Minibinder designs against endoribonuclease YbeY from Chloroflexota

This site on YbeY posed a mixed chemical problem. Exposed aromatic and aliphatic side chains lay between acidic residues on one side and a strand with available backbone groups on the other, so a small binder had to accommodate all three. Every structure and binding outcome here was computed, and none was measured experimentally.

Target sequence: MNHRRAWMPDSPHSLQEIDISVDEPYQQELSEVWLRTVMEAALVEALPQGEPAQVGLVVTDDKTVQELNRQFRGLDEVTDVLSFSASHSGHWEGDPQESDEASPESVDSEELNFVLPPGEPSPLGEVIISFPQTIRQAQERNGPVEQELALLIIHGVLHLVGYDHMEPEDEAQMQAKERSALAAVSQLEAGI

Starting binder: QDVVERLLRRLARILRRRAKRYDDDDYVFYLEPGREGDDSYLELFLRSPNEGQPVKAGRFRIIV

Computed backbone of the complex, before any changes:
Amino acid sequence: MNHRRAWMPDSPHSLQEIDISVDEPYQQELSEVWLRTVMEAALVEALPQGEPAQVGLVVTDDKTVQELNRQFRGLDEVTDVLSFSASHSGHWEGDPQESDEASPESVDSEELNFVLPPGEPSPLGEVIISFPQTIRQAQERNGPVEQELALLIIHGVLHLVGYDHMEPEDEAQMQAKERSALAAVSQLEAGI
Amino acid sequence: QDVVERLLRRLARILRRRAKRYDDDDYVFYLEPGREGDDSYLELFLRSPNEGQPVKAGRFRIIV
């Protein structure tokens, strides 16, 4: 029965690998098809067209996010979204690409693509969201929970690929992409 | 700690897709916080049953 609710977006290629995990208390409130739609809209804004990627989304509770925040950022507080970026700056840390096997031929970095099969999705990382915090933020803004959650998902995905808001120009660019992705999700929901 | 284990499993899959040398399921992964300047990181280490010395397998930048 639930498999009949699977929604495939109009994307011409299913190149994206999106892993969604929703904690059990929230599974009846959130459609995985809808969450996948939001993730795909975010990836359209985050990546060049046709670039395959792997990305994860975890929708969880306050305690999970607070514990991650405490253990790995030293802040004992709830936050709405945490992004764990694997692809920020394009270089995977800890893999010794200049290892002793790095002969003069391996200095040709574009040759490393022959080690990975063509079309293999590039792992971006994980976006972790507290659903209770999302609800509270939606209530504070007198808006729909789904709209707030979609914004947080899009925000988190843009962070995975290196968008930030440290400078005013960067913030404006990121917000423009967030608005564009949100508009796309709203159009699909309206059936336009 | 169940939280950390769930996160570790998802992030370890990313590492295995990136690093062919770590495709043996006998490797043990664990997480440590890391810092560089103002940035916070989740650093992934692995321990091989054959070597016993931990190897830094990669890291993820933590963004809020």
């Amino acid at each position: 029965m639930n498999h009949r609710r699977a929604w495939m977006p109009d994307s011409p290629h299913s190149l994206q690998e999106i892993d969604i995990s929703v904690d059990e208390p929230y599974q009846q409130e959130l459609s995985e098809v809808w969450l996948r739609t939001v993730m795909e809209a975010a990836l359209v804004e985050a990546l060049p067209q046709g670039e395959p990627a792997q990305v994860g989304l975890v929708v969880t509770d306050d305690k999970t996010v607070q514990e991650l925040n405490r253990q790995f950022r030293g802040l004992d507080e709830v936050t709405d979204v945490l992004s764990f970026s694997a692809s920020h700056s394009g270089h995977w840390e800890g893999d010794p690409q200049e290892s002793d096997e790095a002969s003069p031929e391996s200095v040709d970095s574009e040759e490393l693509n022959f080690v990975l099969p063509p079309g293999e999705p590039s792992p971006l990382g994980e976006v972790i969201i507290s659903f209770p915090q999302t609800i509270r933020q939606a209530q504070e803004r007198n808006g729909p929970v789904e709209q707030e959650l979609a914004l947080l998902i899009i925000h988190g995905v843009l962070h995975l690929v290196g968008y930030d808001h440290m400078e005013p120009e960067d913030e404006a660019q990121m917000q423009a992409k967030e608005r564009s992705a949100l508009a796309a999700v709203s159009q699909l929901e309206a059936g336009i | 700690q169940d939280v950390v284990e769930r996160l570790l499993r998802r992030l370890a899959r990313i590492l295995r897709r990136r690093a062919k040398r770590y495709d043996d399921d006998d490797y043990v992964f664990y997480l440590e916080p890391g810092r560089e300047g103002d940035d916070s990181y989740l650093e992934l280490f692995l321990r091989s049953p054959n070597e016993g010395q931990p190897v830094k397998a990669g890291r993820f930048r933590i963004i809020v």

The 64-residue binder used a helix and three strands. Its helix ran from target T64 and L68, past F84, to the acidic E17, D19 and E126. Its strands covered target F72 and R73 and paired with the backbone at S83 and S85. Each design was built on the current lead, the best so far, and compared with it. Swapped residues always belong to the binder, and their contact partners to the target.

1. The first design combined L42V and I63Y. L42, on the second strand, had rested against target F72 and F84, while I63, on the third, paired with the S83 backbone and touched H159. Predicted binding was much stronger, and this became the current lead. V42 kept both aromatic partners, Y63 added contact with S85, and binder V4 now reached target Q71 and F72. The broader ring or a closer fit around valine may have helped, but the swaps were not separated.

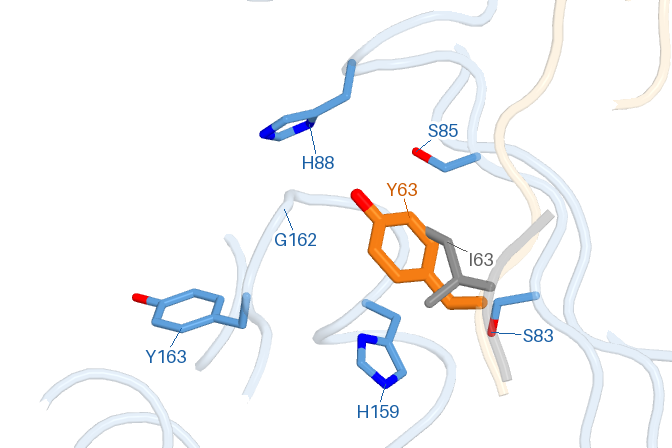
I63Y near target S83, S85 and H159, with the old side chain gray, the new one orange and target residues blue. Only one of the repeated predictions is pictured each time, with dashes for its possible hydrogen bonds; only those that persist from model to model count as bonds in the text.

2. E43W placed a large aromatic on the second strand, where the glutamate had made no lasting target contact. Predicted binding was essentially unchanged, and the swap was not kept. W43 met target E93, but the binder shifted, gaining contacts at V58 and I128 while losing others at E67, Q71 and F72. The gains and losses may have cancelled.

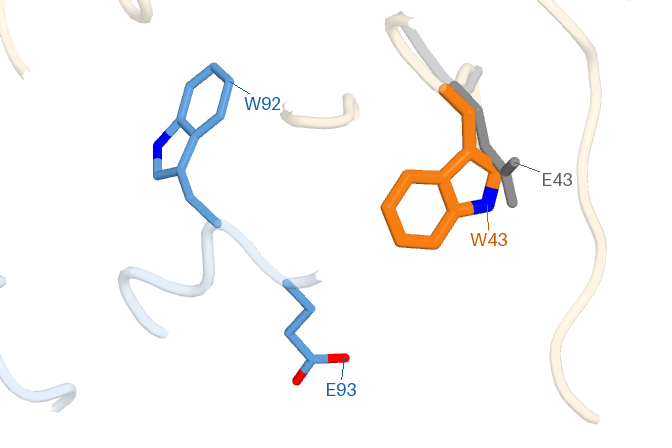
E43W with target W92 and E93.

3. L7V, L31K and F60S altered three hydrophobic positions. Helix residue L7 had sat against target L68, F72 and F84, first-strand L31 against F72, and third-strand F60 along F84, S85 and A86. The design came out far behind in the prediction. V7 touched L68 and I128 but neither aromatic ring, K31 found no steady partner, and S60 traded packing for a hydrogen bond to the S85 backbone. Uncovering the aromatic patch was the likely cost, though no single swap could be blamed.

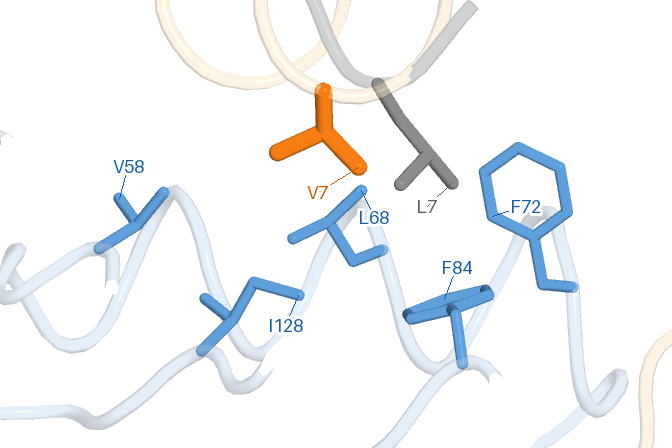
L7V among target L68, F72, F84 and I128.

4. E32M and R61M introduced methionines on the first and third strands. E32 had only grazed target F72, and R61 had paired with S85 backbone to backbone. The pair was predicted to weaken binding. M61 preserved the pairing and M32 had no steady contact, while binder R6 lost its hydrogen bond to target S21 and binder R13 its salt bridge to E126. Contacts at the swapped positions did not explain the result.

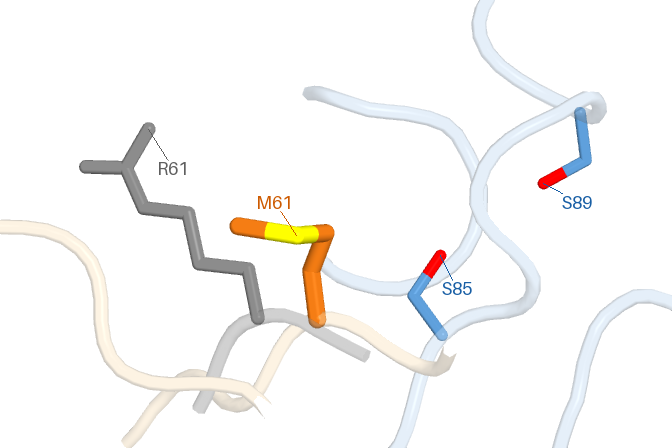
R61M beside target S85 and S89.

5. L7H, made alone, replaced the helix leucine that lay against target L68, F72 and F84. Predicted binding was weaker. The binder moved, leaving H7 against V58, and binder L8 and L11 took up contacts with F72 and F84. A polar ring probably suited this hydrophobic hollow less well than leucine, and the rearrangement apparently did not compensate.

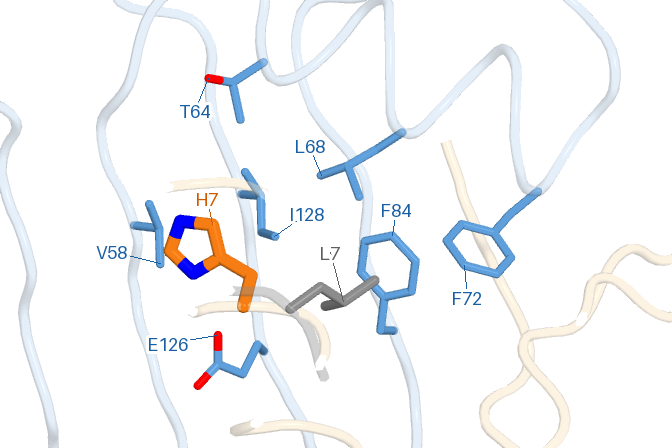
L7H among target V58, L68, F72 and F84.

6. Y41F and V64A each trimmed a side chain. Y41, on the second strand, had brushed target F72, and the terminal V64 had touched R73 and hydrogen-bonded through its backbone to H155 and H159. The design came out level in the prediction, so the current lead stayed. F41 remained peripheral and A64 made only glancing contacts, which suggested that the terminal interactions contributed little.

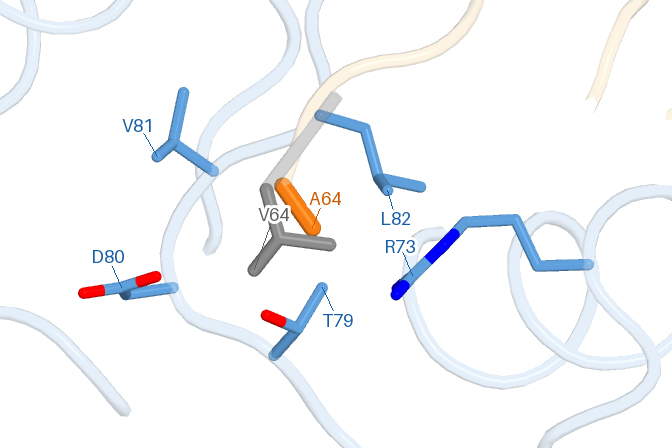
V64A near target R73, T79, V81 and L82.

7. R10H and R17L replaced two helix arginines. R10 had formed salt bridges with target D19 and E126, hydrogen-bonded to the D19 backbone and leaned on V58, while R17 had paired with E17. This design was predicted to bind more weakly. H10 hydrogen-bonded to E126 and the G125 backbone, and L17 merely skimmed Q54. Neither formed a salt bridge, so the loss of positive charge opposite the acidic patch was a plausible cause.

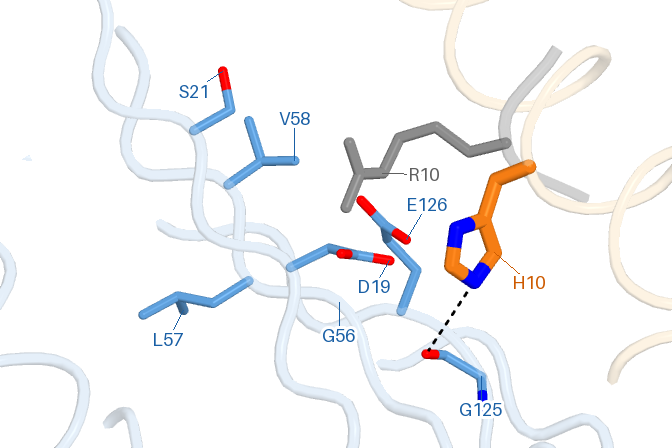
R10H with target D19, V58, G125 and E126.

8. Next came R10Y, R59K and R61E. R10 had bridged target D19 and E126; on the third strand, R59 had lightly touched S85 and S89, and R61 had paired with the S85 backbone. The combination came out behind in the prediction. Y10 lay against V58 and E126 without the salt bridges, E61 kept the pairing, and K59 added a backbone bond to S87. Lost charge pairing again offered an explanation, although the other swaps may have contributed.

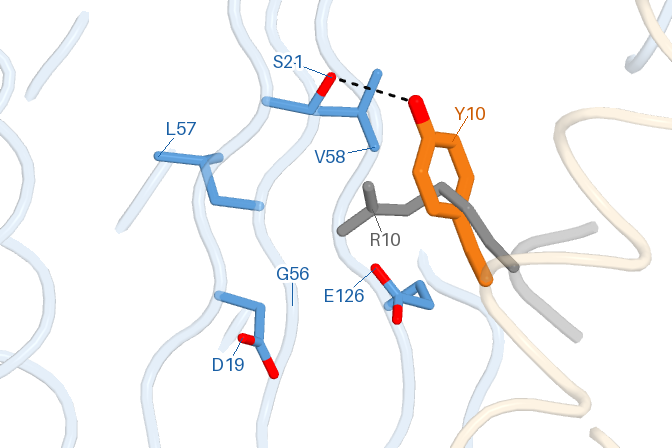
R10Y with target D19, V58 and E126.

9. F60R was a single swap of the third-strand ring that lay along target F84, S85 and A86. It was predicted to weaken binding sharply. R60 touched the same residues and even gained a salt bridge to E126, but binder V4 lost target Q71 and F72. The position seemed to need a well-fitted nonpolar ring, for which a flexible, charged side chain was a poor substitute.

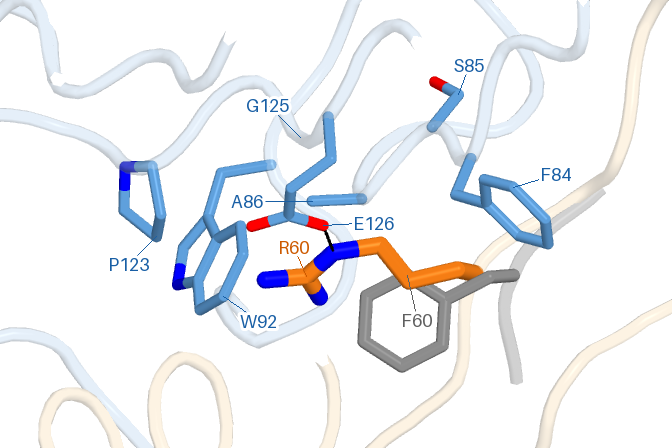
F60R beside target F84, S85, A86 and E126.

10. S40E, K56Q and I62M were made together. Second-strand S40 had touched target R73; on the third strand, K56 had no stable partner and I62 contacted F72, R73 and F84. Predicted binding hardly moved, and none was carried forward. E40 formed a salt bridge with R73, Q56 stayed unengaged, and M62 retained the isoleucine's partners. Methionine appeared tolerable here, and the exposed salt bridge may have offered little over contact with water.

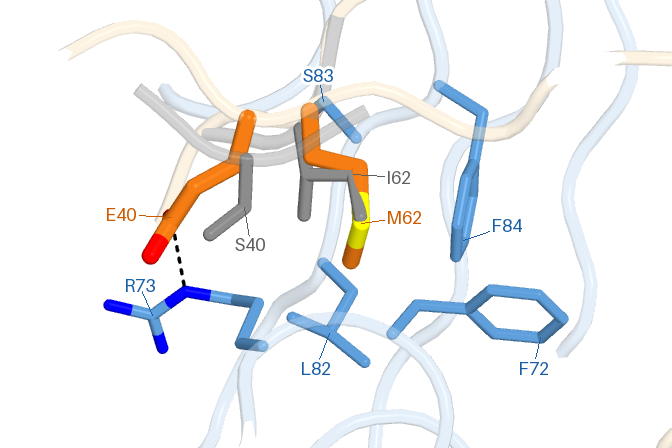
I62M and S40E with target F72, R73 and F84.

11. L7F enlarged the helix residue seated on target L68, F72 and F84, and E32D shortened a side chain that scarcely reached F72. Predicted binding was much weaker. F7 kept F84 but met E126 in place of L68 and F72, and D32 had no consistent contact. Together with the valine and histidine variants, this suggested that leucine's shape mattered as well as its hydrophobicity, though E32D was not tested separately.

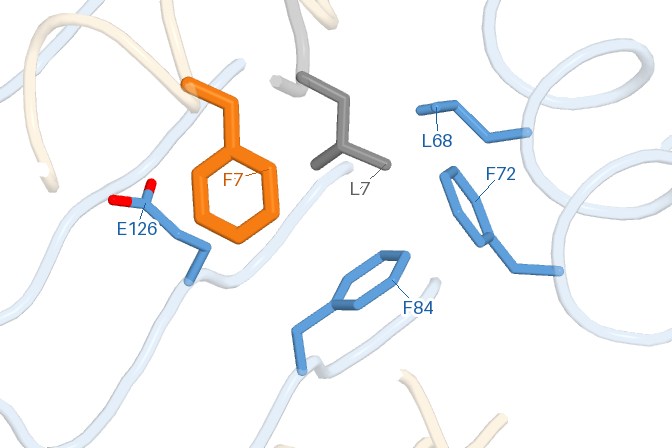
L7F among target L68, F72, F84 and E126.

12. R10Y and F60R were then paired, replacing the arginine between target D19 and E126 and the ring along F84, S85 and A86. The design was predicted to bind far more weakly. Y10 touched only E126, and R60 formed a salt bridge with that residue. Supplying the charge from the strand evidently offered no rescue, consistent with the large predicted loss for F60R alone.

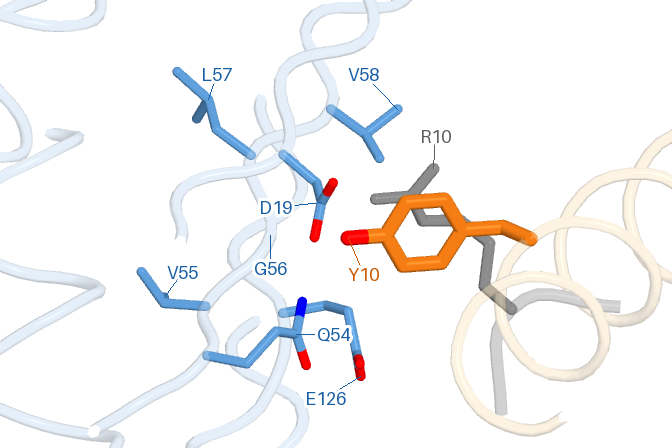
R10Y with target D19, V58 and E126.

13. I14L changed only the branching of a helix side chain that had rested on target P123. This swap was predicted to strengthen binding, and the design became the current lead. L14 settled against Q54 and G125. Leucine branches farther from the backbone, which probably let it reach the shallow surface beside the glycine, and it also tends to favor a helix more than isoleucine does.

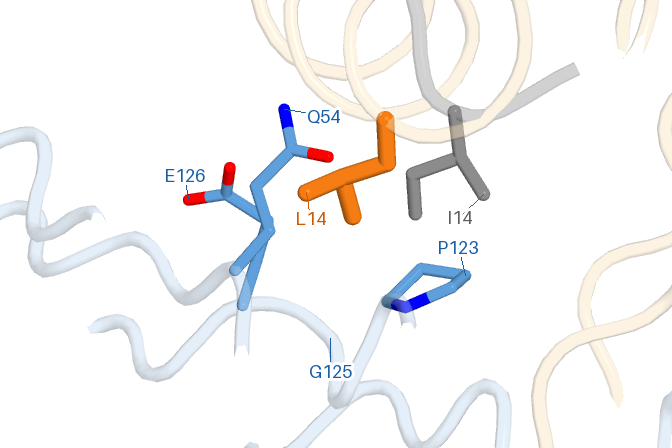
I14L near target Q54, P123 and G125.

14. E32N, F60W and I62T all fell on the strands. E32 had grazed target F72, F60 had covered F84, S85 and A86, and I62 had touched F72, R73 and F84. In the prediction, the design fell far behind the current lead. N32 stayed marginal and W60 kept the same partners, but T62 lost F72, as did binder V4. A small polar residue at 62 or excess bulk at 60 could have disturbed the fit.

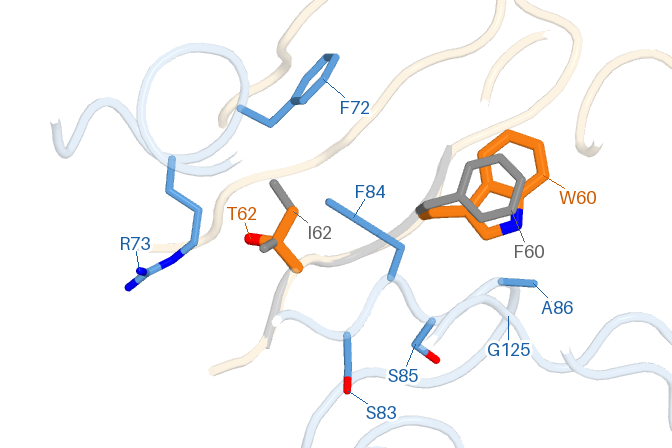
I62T and F60W with target F72, R73, F84, S85 and A86.

15. E32M was combined with V42I. E32 had lain at the fringe of target F72, and V42 against both F72 and F84. Predicted binding was weaker. M32 and I42 kept those contacts, yet binder L7 lost target F72, V3 lost E67 and V4 lost Q71. The extra carbon at 42 may have nudged the helix away, but E32M had also appeared in an earlier design with weaker predicted binding.

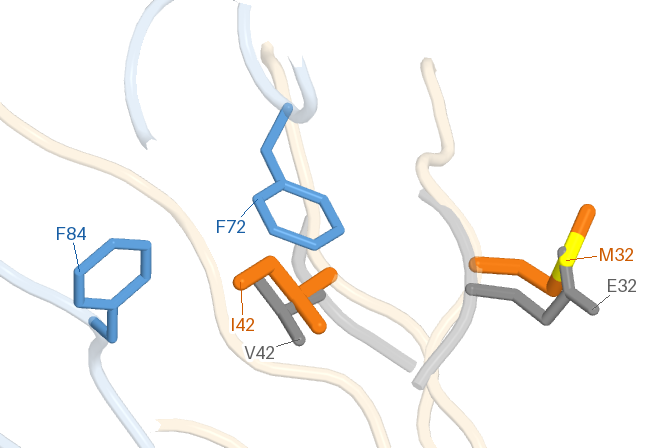
V42I and E32M with target F72 and F84.

16. V3P and L15M altered the helix, and K56L the third strand. V3 had touched target T64, E67 and L68, L15 had barely reached P123, and K56, in the current lead, contacted E111 and paired with the L112 backbone. The design was predicted to bind more tightly and became the current lead. P3 kept the valine's partners, M15 lay against P123, and L56 only brushed E111. Methionine's reach or proline's fit at the start of a helix may have helped, but neither was isolated.

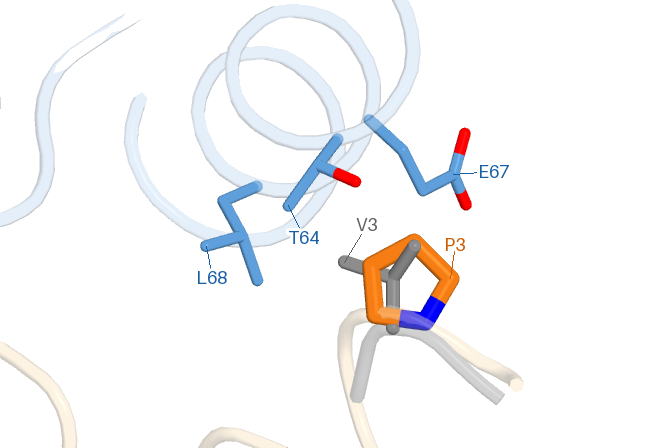
V3P against target T64, E67 and L68.

17. A19Y, L31Y and V64A were combined. Helix residue A19 had skimmed target F114, L31 had rested on F72, and V64 had touched R73 with its backbone bonded to H159. The design came out behind in the prediction. Y19 reached W92 and Y31 added a hydrogen bond to Q71, but A64 lost the H159 bond and binder R18 lost target F114. Since V64A had been tolerated alongside Y41F, the tyrosines were the likelier cause, though the contacts did not settle it.

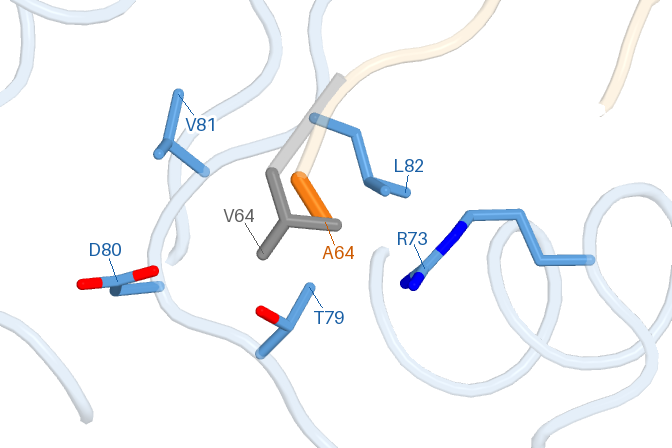
V64A near target R73, T79, V81 and L82.

Design 16 was the best overall. It carried V3P, I14L, L15M, L42V, K56L and I63Y, with a confidently modelled interface and much stronger predicted binding than the start.

Final binder: QDPVERLLRRLARLMRRRAKRYDDDDYVFYLEPGREGDDSYVELFLRSPNEGQPVLAGRFRIYV

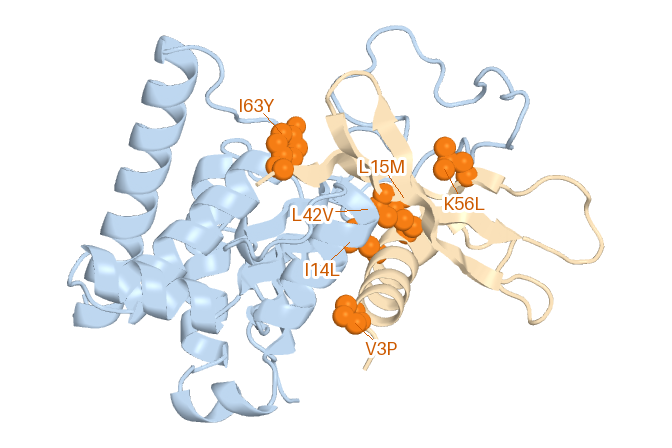
The final complex, with the target pale blue, the binder pale orange and side chains that differ from the start as orange spheres.

The predictions favored closely fitted nonpolar cover over target L68, F72 and F84, supplied by binder L7, L31, V42, F60 and I62, with methionine apparently tolerated at 62. Single swaps supported leucine over histidine at 7 and phenylalanine over arginine at 60. Designs with smaller or larger residues at these two positions also fell behind, though always with other swaps present.

Along the helix, the predictions favored arginines at 10 and 17 facing target D19, E126 and E17, and leucine at 14 near Q54, P123 and G125. P3 and M15 were favored as part of a group. Binder positions 61 and 63 paired with the backbone of target S85 and S83, and tyrosine at 63 was favored together with valine at 42.

The predictions argued against placing polar or charged side chains on the aromatic patch, or removing positive charge opposite the acidic one. Every design that changed binder E32 also had weaker predicted binding, although that swap was never made alone. Added salt bridges and peripheral aromatic contacts brought no predicted gain in the designs that carried them, so the safer course was to preserve the central packing and refine the shapes around it.